Engineer: What is the target, and where is its site?

Analyst: It is a short-chain dehydrogenase from Pseudomonadota. The site is an exposed strand edge flanked by helices. All structures and binding outcomes here are computed, not measured.

Engineer: The target sequence is: MSGVGEWQALGFLERLRFYVLLKLERGKGTFLVTSATAAMRGNMNQHSHAAAMGARRMLCQSLNAEFSSQGIHVVHIVVDGAVDAPDTFGEDDGSRNVSKKFWETKGMEHDGLLLPEKIADTYYHLAQQHRSSWTHELDMRAFSDAAWWNSSIMLEQNRD

The starting minibinder, our first template, is: MRVIVLDPTRGDRDVALVFEKSDDGSVSASYVLDEDGTERPIDDSVDPANLRYFARLVDKLRR

Backbone model:
Amino acid sequence: MSGVGEWQALGFLERLRFYVLLKLERGKGTFLVTSATAAMRGNMNQHSHAAAMGARRMLCQSLNAEFSSQGIHVVHIVVDGAVDAPDTFGEDDGSRNVSKKFWETKGMEHDGLLLPEKIADTYYHLAQQHRSSWTHELDMRAFSDAAWWNSSIMLEQNRD
Amino acid sequence: MRVIVLDPTRGDRDVALVFEKSDDGSVSASYVLDEDGTERPIDDSVDPANLRYFARLVDKLRR
């Protein structure tokens, strides 16, 4: 292992650009690039992750600028929250049990987890868009999850 | 039609899922690991967490 895993992902992104040129130049296609909140907002204790995700966002913009006129649709998709899937909660790990209990009591009762089937509905829609109205970037958030851009509790002390 | 989904996997690498719809309406799916670039077929043995919403996408593409 040569370095930090997030920076190894940057090397993968360059190789993927070459892969796009080889695979999609033979026909039109859609790249759906799954991203995360860290692409849009850095957070404490996430330095390498935020840098890697920010780079991915910029790469999507660059690919659009270079290849959209050739019929290649690239979408940067911010999956902005926790997904209701086994790897969100993990195994019976003590730390993850606490997270799972929180989402089971607050998130699911209030639609606080992104649902895989609903994410897939969005991905399908993006893949079928008419080229006159391609989506470049979207942010999916659960109905009851607080938006990172709307925190106003600093005067009211720490919002949980 | 060709749809490529980039989704981070657990650990230090991304997985590219490649979906291709042929003119006859059939859909094929494969994945690419970043270490060697080899495309591999997607089957029922792939980790369900990685397939949950992608399997739904395959169904929608087939229609």

How do they meet?

Analyst: The binder's first strand pairs with the target's Thr30 to Thr34, and its helix lies against the target's Pro116 to Tyr124.

Engineer: The first trial is L6D/L61S. Binder Leu6 packs against target Phe12, Leu16 and Val33, and binder Leu61 against target Tyr124. How would you classify it?

Analyst: Affinity-reducing, by prediction, with no reliable pose. Burying aspartate among hydrophobic side chains is probably costly, though serine may contribute.

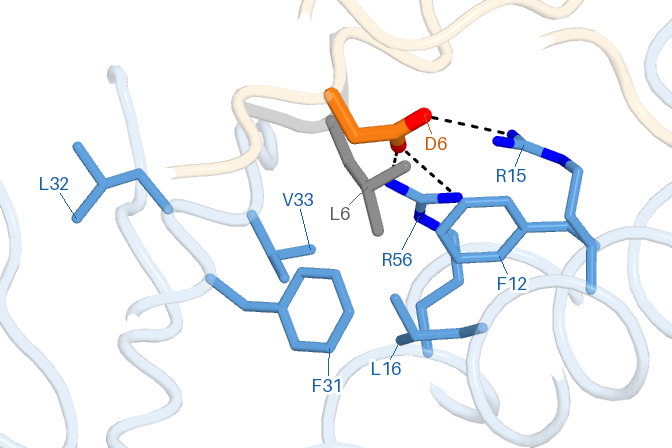
L6D near target Phe12, Leu16 and Val33, with the old side chain gray, the new one orange and target residues blue. Only one of the repeated predictions is pictured each time, with dashes for its possible hydrogen bonds; a bond that most other predictions lack is treated as absent in the text.

Engineer: In M1W/D14Q/R52V, Met1 touches the target's Gln128, Asp14 salt-bridges its Arg56, and Arg52 hydrogen-bonds to its Asp84 backbone. Is this a poorer binder?

Analyst: Yes, predicted poorer, and it cannot be placed confidently. Losing those polar links may matter, but the mutations can't be separated.

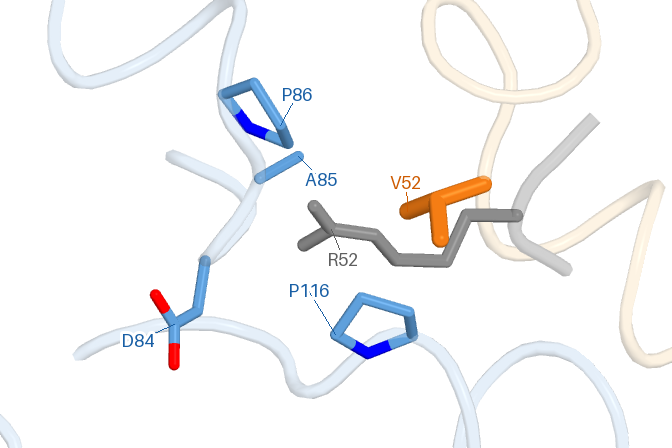
R52V beside target Asp84, Ala85, Pro86 and Pro116.

Engineer: Would M1R/Y53L destabilise the complex? Met1 meets the target's Gln128, and Tyr53 its Pro116, Ile119 and Tyr123.

Analyst: Yes, destabilisation is expected. The pose is uncertain, so contacts offer no explanation.

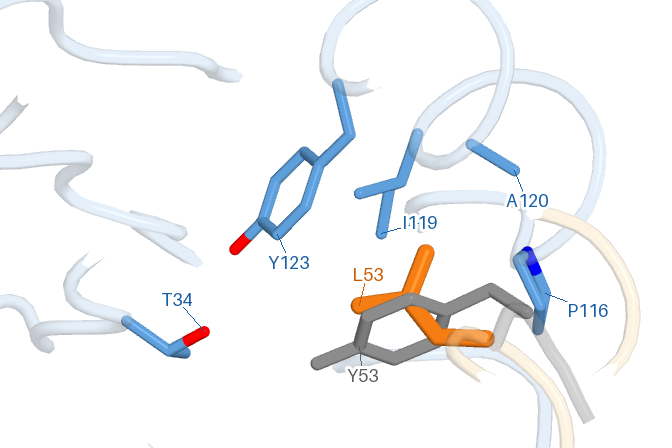
Y53L near target Pro116, Ile119 and Tyr123.

Engineer: Classify I4T/L6F. Both binder positions pair with the target strand, Ile4 touching its Phe31 and Leu6 its Phe12, Leu16 and Val33.

Analyst: Predicted neutral. The pairing survives, Thr4 adds target Tyr19, and Phe6 adds target Tyr19 and Phe31. An aromatic ring seems tolerated here, although the extra contacts bring no net gain.

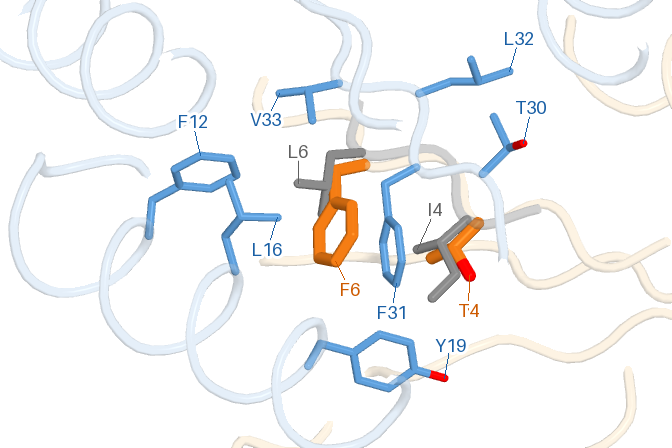
L6F and I4T among target Phe12, Leu16, Tyr19, Phe31 and Val33.

Engineer: In R2K/L61E, Arg2 hydrogen-bonds to the target's Lys23 backbone and Leu61 rests on its Tyr124. Is binding poorer?

Analyst: No, it is modelled as about equivalent. Lys2 keeps the strand pairing but sits near the like charge of target Lys23. Glu61 leaves the interface, and binder Lys60 loses its salt bridge to target Asp121. Those peripheral contacts appear dispensable.

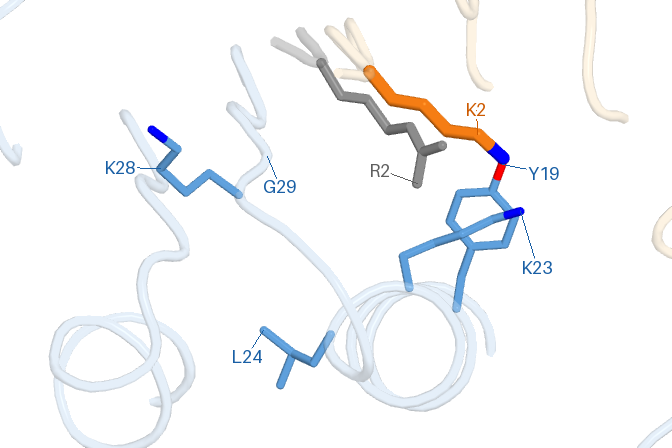
R2K beside target Lys23, Leu24 and Lys28.

Engineer: Would I4E/D14N destabilise the complex? Ile4 touches the target's Phe31, and Asp14 its Phe12 and Arg56.

Analyst: Yes, that is the prediction, and no dependable pose emerges. Placing charge against an aromatic ring and removing a salt bridge are both plausible causes.

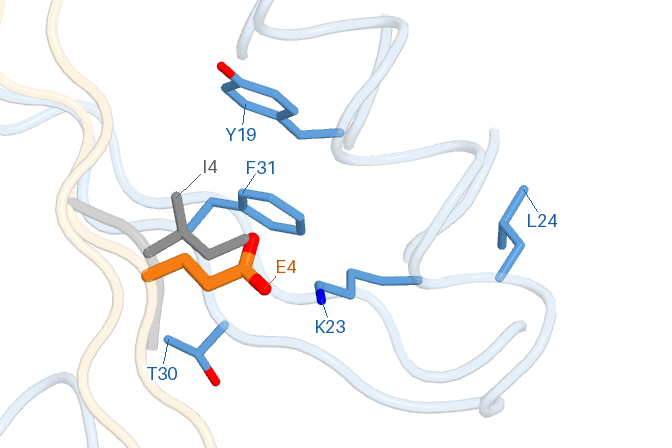
I4E near target Tyr19, Lys23 and Phe31.

Engineer: Classify L6R/D12T. Binder Leu6 sits in its hydrophobic patch, while Asp12 has no lasting target contact.

Analyst: Predicted affinity-reducing, again without a trustworthy pose. Both charges have now fared badly at position 6, suggesting it needs a nonpolar side chain.

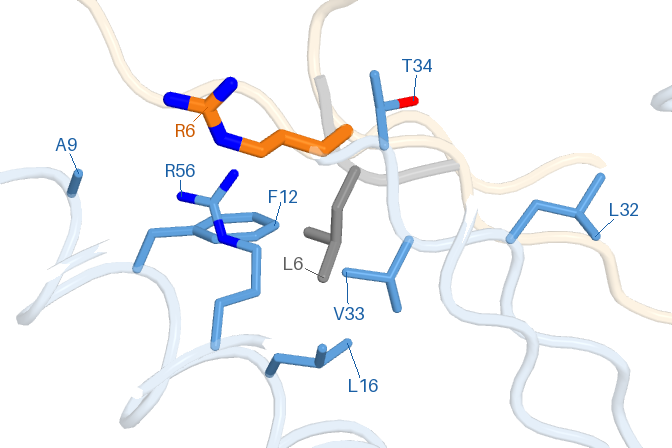
L6R near target Phe12, Leu16, Val33 and Arg56.

Engineer: In R2D/V5K/K60R, Arg2 contacts the target's Lys23, Val5 its Leu32, and Lys60 its Asp121 and Tyr124. Is this a poorer binder?

Analyst: Yes, predicted poorer, with its placement unresolved. Lysine against target Leu32 may be unfavorable, but nothing isolates it.

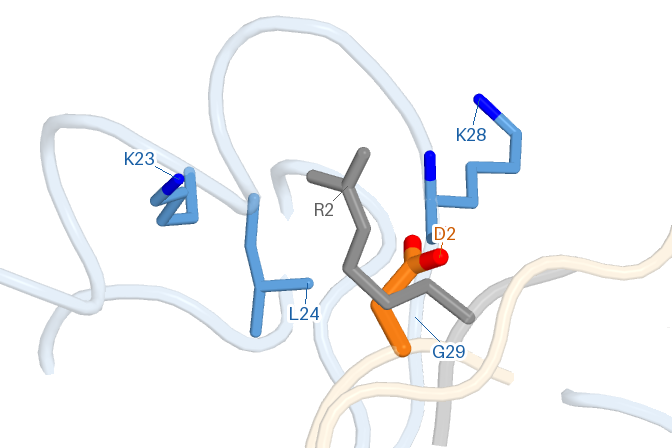
R2D near target Lys23, Leu24 and Lys28, with the variant overlaid on the earlier design's pose.

Engineer: Would D7E/D34E/R52A destabilise the complex? Asp7 touches the target's Thr34, Asp34 has no steady partner, and Arg52 meets its Asp84 to Pro86 and Pro116.

Analyst: No, stabilisation is predicted, and this becomes the template. Glu7 hydrogen-bonds to target Thr34, perhaps through its longer reach, and Glu34 grazes target Tyr19. Ala52 still touches target Ala85 and Pro116, so the arginine's hydrogen bond seems unnecessary.

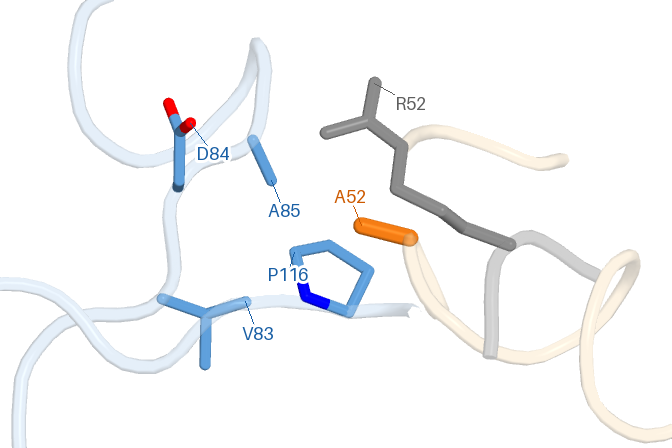
R52A near target Asp84, Ala85 and Pro116, with the old binder overlaid on the new pose.

Engineer: Classify A16L/G37F. Binder Ala16 touches target Tyr19, and Gly37, in a loop, has no stable contact.

Analyst: Affinity-enhancing, by prediction, so both carry forward. Binder Leu16 packs against the target's Leu16 and Tyr19, and Phe37 against those plus its Phe12 and Arg15. The larger side chains probably bury more of this helix's hydrophobic face.

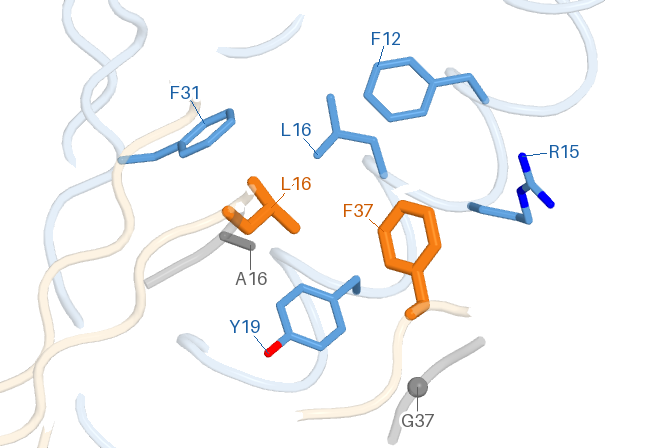
G37F and A16L against target Phe12, Arg15, Leu16 and Tyr19.

Engineer: In R10N/Y53M, Arg10 now salt-bridges the target's Asp87, and Tyr53 touches its Pro116 and Ile119. Is binding poorer?

Analyst: No, it is predicted better, giving a new template. Asn10 loses the bridge, while Met53 lies against target Ala120 and Tyr123. Flexible methionine may fit this helix better than tyrosine or leucine, though neither substitution here was tried alone.

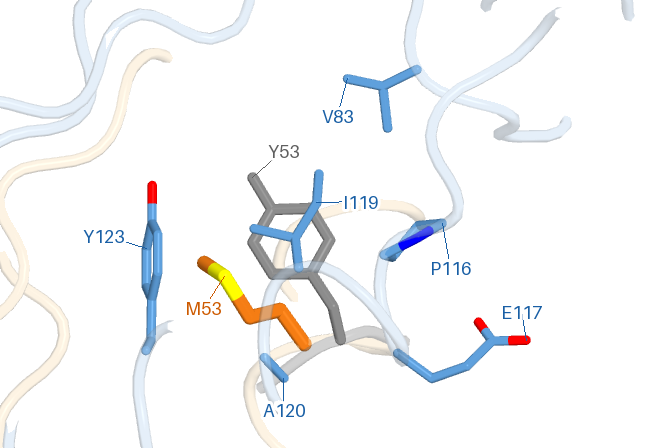
Y53M near target Pro116, Ile119, Ala120 and Tyr123.

Engineer: Would F37G/L57F destabilise the complex? Phe37 covers the target's Trp7, Phe12, Arg15, Leu16 and Tyr19, and Leu57 its Ala120, Tyr123 and Tyr124.

Analyst: Yes, it is expected to. Gly37 only brushes target Tyr19, while Phe57 retains both target tyrosines. Uncovering the hydrophobic face is the likelier cause, and new salt bridges elsewhere don't compensate.

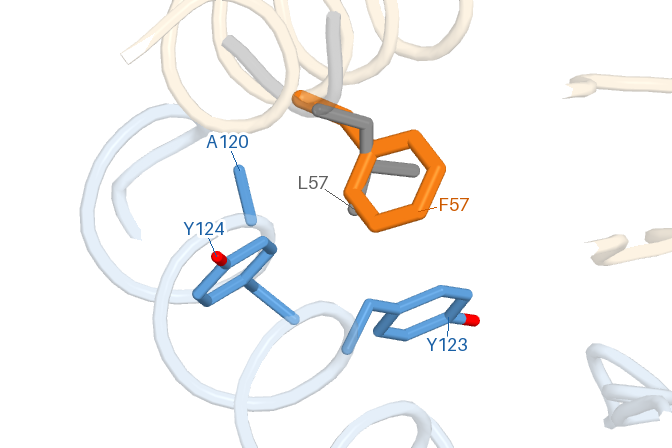
L57F beside target Ala120, Tyr123 and Tyr124.

Engineer: Classify V3A/L6R. Val3 touches the target's Leu32, and Leu6 now its Phe31, Val33 and Arg56.

Analyst: Strongly affinity-reducing, as modelled. Ala3 loses target Leu32. Arg6 loses its backbone bond to that residue and approaches target Arg56, while binder Glu7 releases target Thr34. Charge repulsion and frayed pairing probably both contribute.

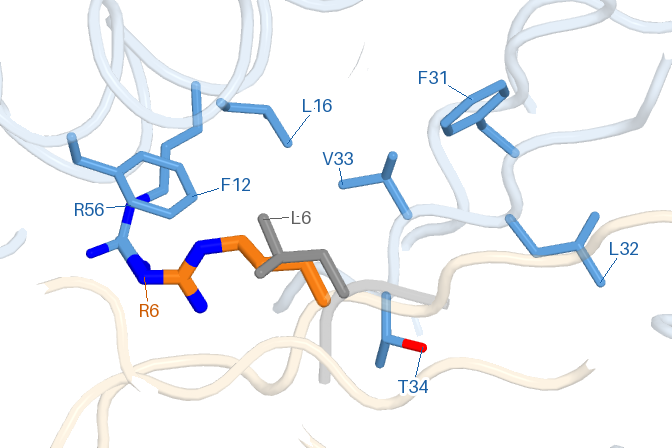
L6R near target Phe12, Leu32, Val33 and Arg56.

Engineer: In M1Y/R2G/I4Y, Met1 skims the target's Ala127 and Gln128, Arg2 contacts its Lys23 and Leu24, and Ile4 those plus Phe31. Is this a poorer binder?

Analyst: Yes, predicted poorer. Tyr1 makes little contact, Gly2 keeps only backbone pairing, and Tyr4 gains target Tyr19 but loses target Leu24. Glycine may loosen the strand, and tyrosine may crowd position 4.

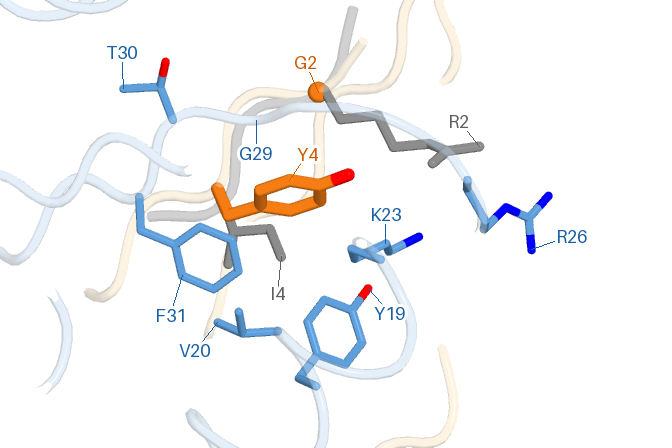
I4Y and R2G near target Tyr19, Lys23, Thr30 and Phe31.

Engineer: Would V5I/L57F destabilise the complex? Val5 touches the target's Leu32 and Tyr123, and Leu57 its Ala120, Tyr123 and Tyr124.

Analyst: No, it is predicted to be stabilised, and becomes the template. Ile5 keeps the same partners, and Phe57 meets both tyrosines. Added bulk may tighten packing around target Tyr123. This also points to F37G as the earlier problem.

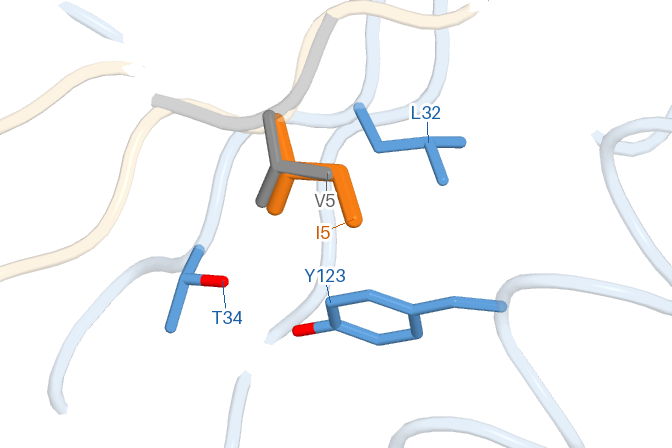
V5I beside target Leu32, Thr34 and Tyr123.

Engineer: Classify L6I/N10V/D14A. Leu6 pairs with the target strand and touches its Phe31 and Val33, Asn10 grazes its Asp87, and Asp14 salt-bridges its Arg56.

Analyst: Strongly affinity-reducing, by prediction. Ile6 loses the pairing and scarcely reaches the strand, Val10 has no steady contact, and Ala14 cannot form the bridge. Isoleucine's branching near the backbone may fit poorly, but the lost charge could matter as much.

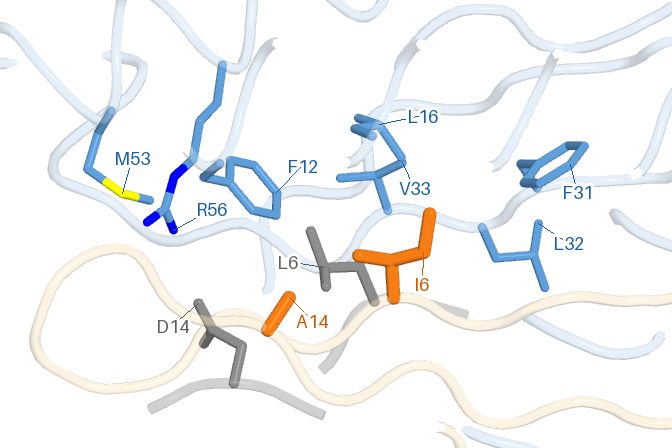
L6I and D14A near target Phe12, Phe31, Val33 and Arg56.

Engineer: Which design is best overall?

Analyst: The template carrying V5I/D7E/R10N/A16L/D34E/G37F/R52A/Y53M/L57F, predicted to bind far better than the start, with a confidently modelled interface. Its sequence is: MRVIILEPTNGDRDVLLVFEKSDDGSVSASYVLEEDFTERPIDDSVDPANLAMFARFVDKLRR

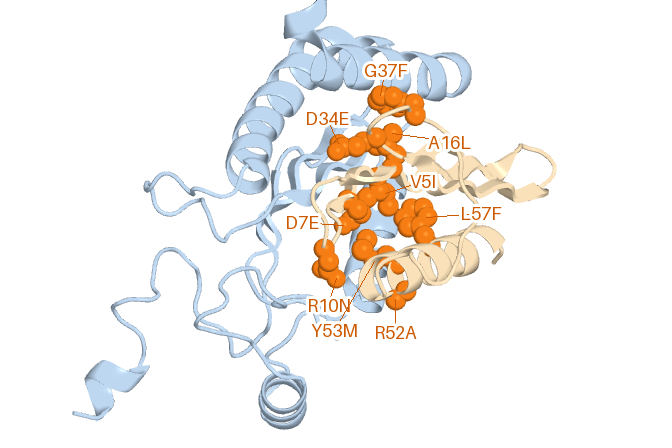
The final complex, with the target pale blue, the binder pale orange and side chains changed from the start as orange spheres.

Engineer: What does this target want from a binder?

Analyst: The predictions favor backbone pairing from binder positions 2, 4 and 6 to the target's Thr30 to Thr34, with hydrophobic packing on both sides. On one side, binder Ile4, Leu6, Leu16 and Phe37 cover the target's Phe31, Val33 and Phe12-to-Leu24 helix. On the other, binder Ile5, Met53 and Phe57 gather around target Tyr123. Favored polar links join binder Glu7 to target Thr34 and binder Asp14 to target Arg56.

They disfavor charge at binder positions 4 to 6, isoleucine at 6, glycine at 37 and replacing Asp14, although these mutations always came with others.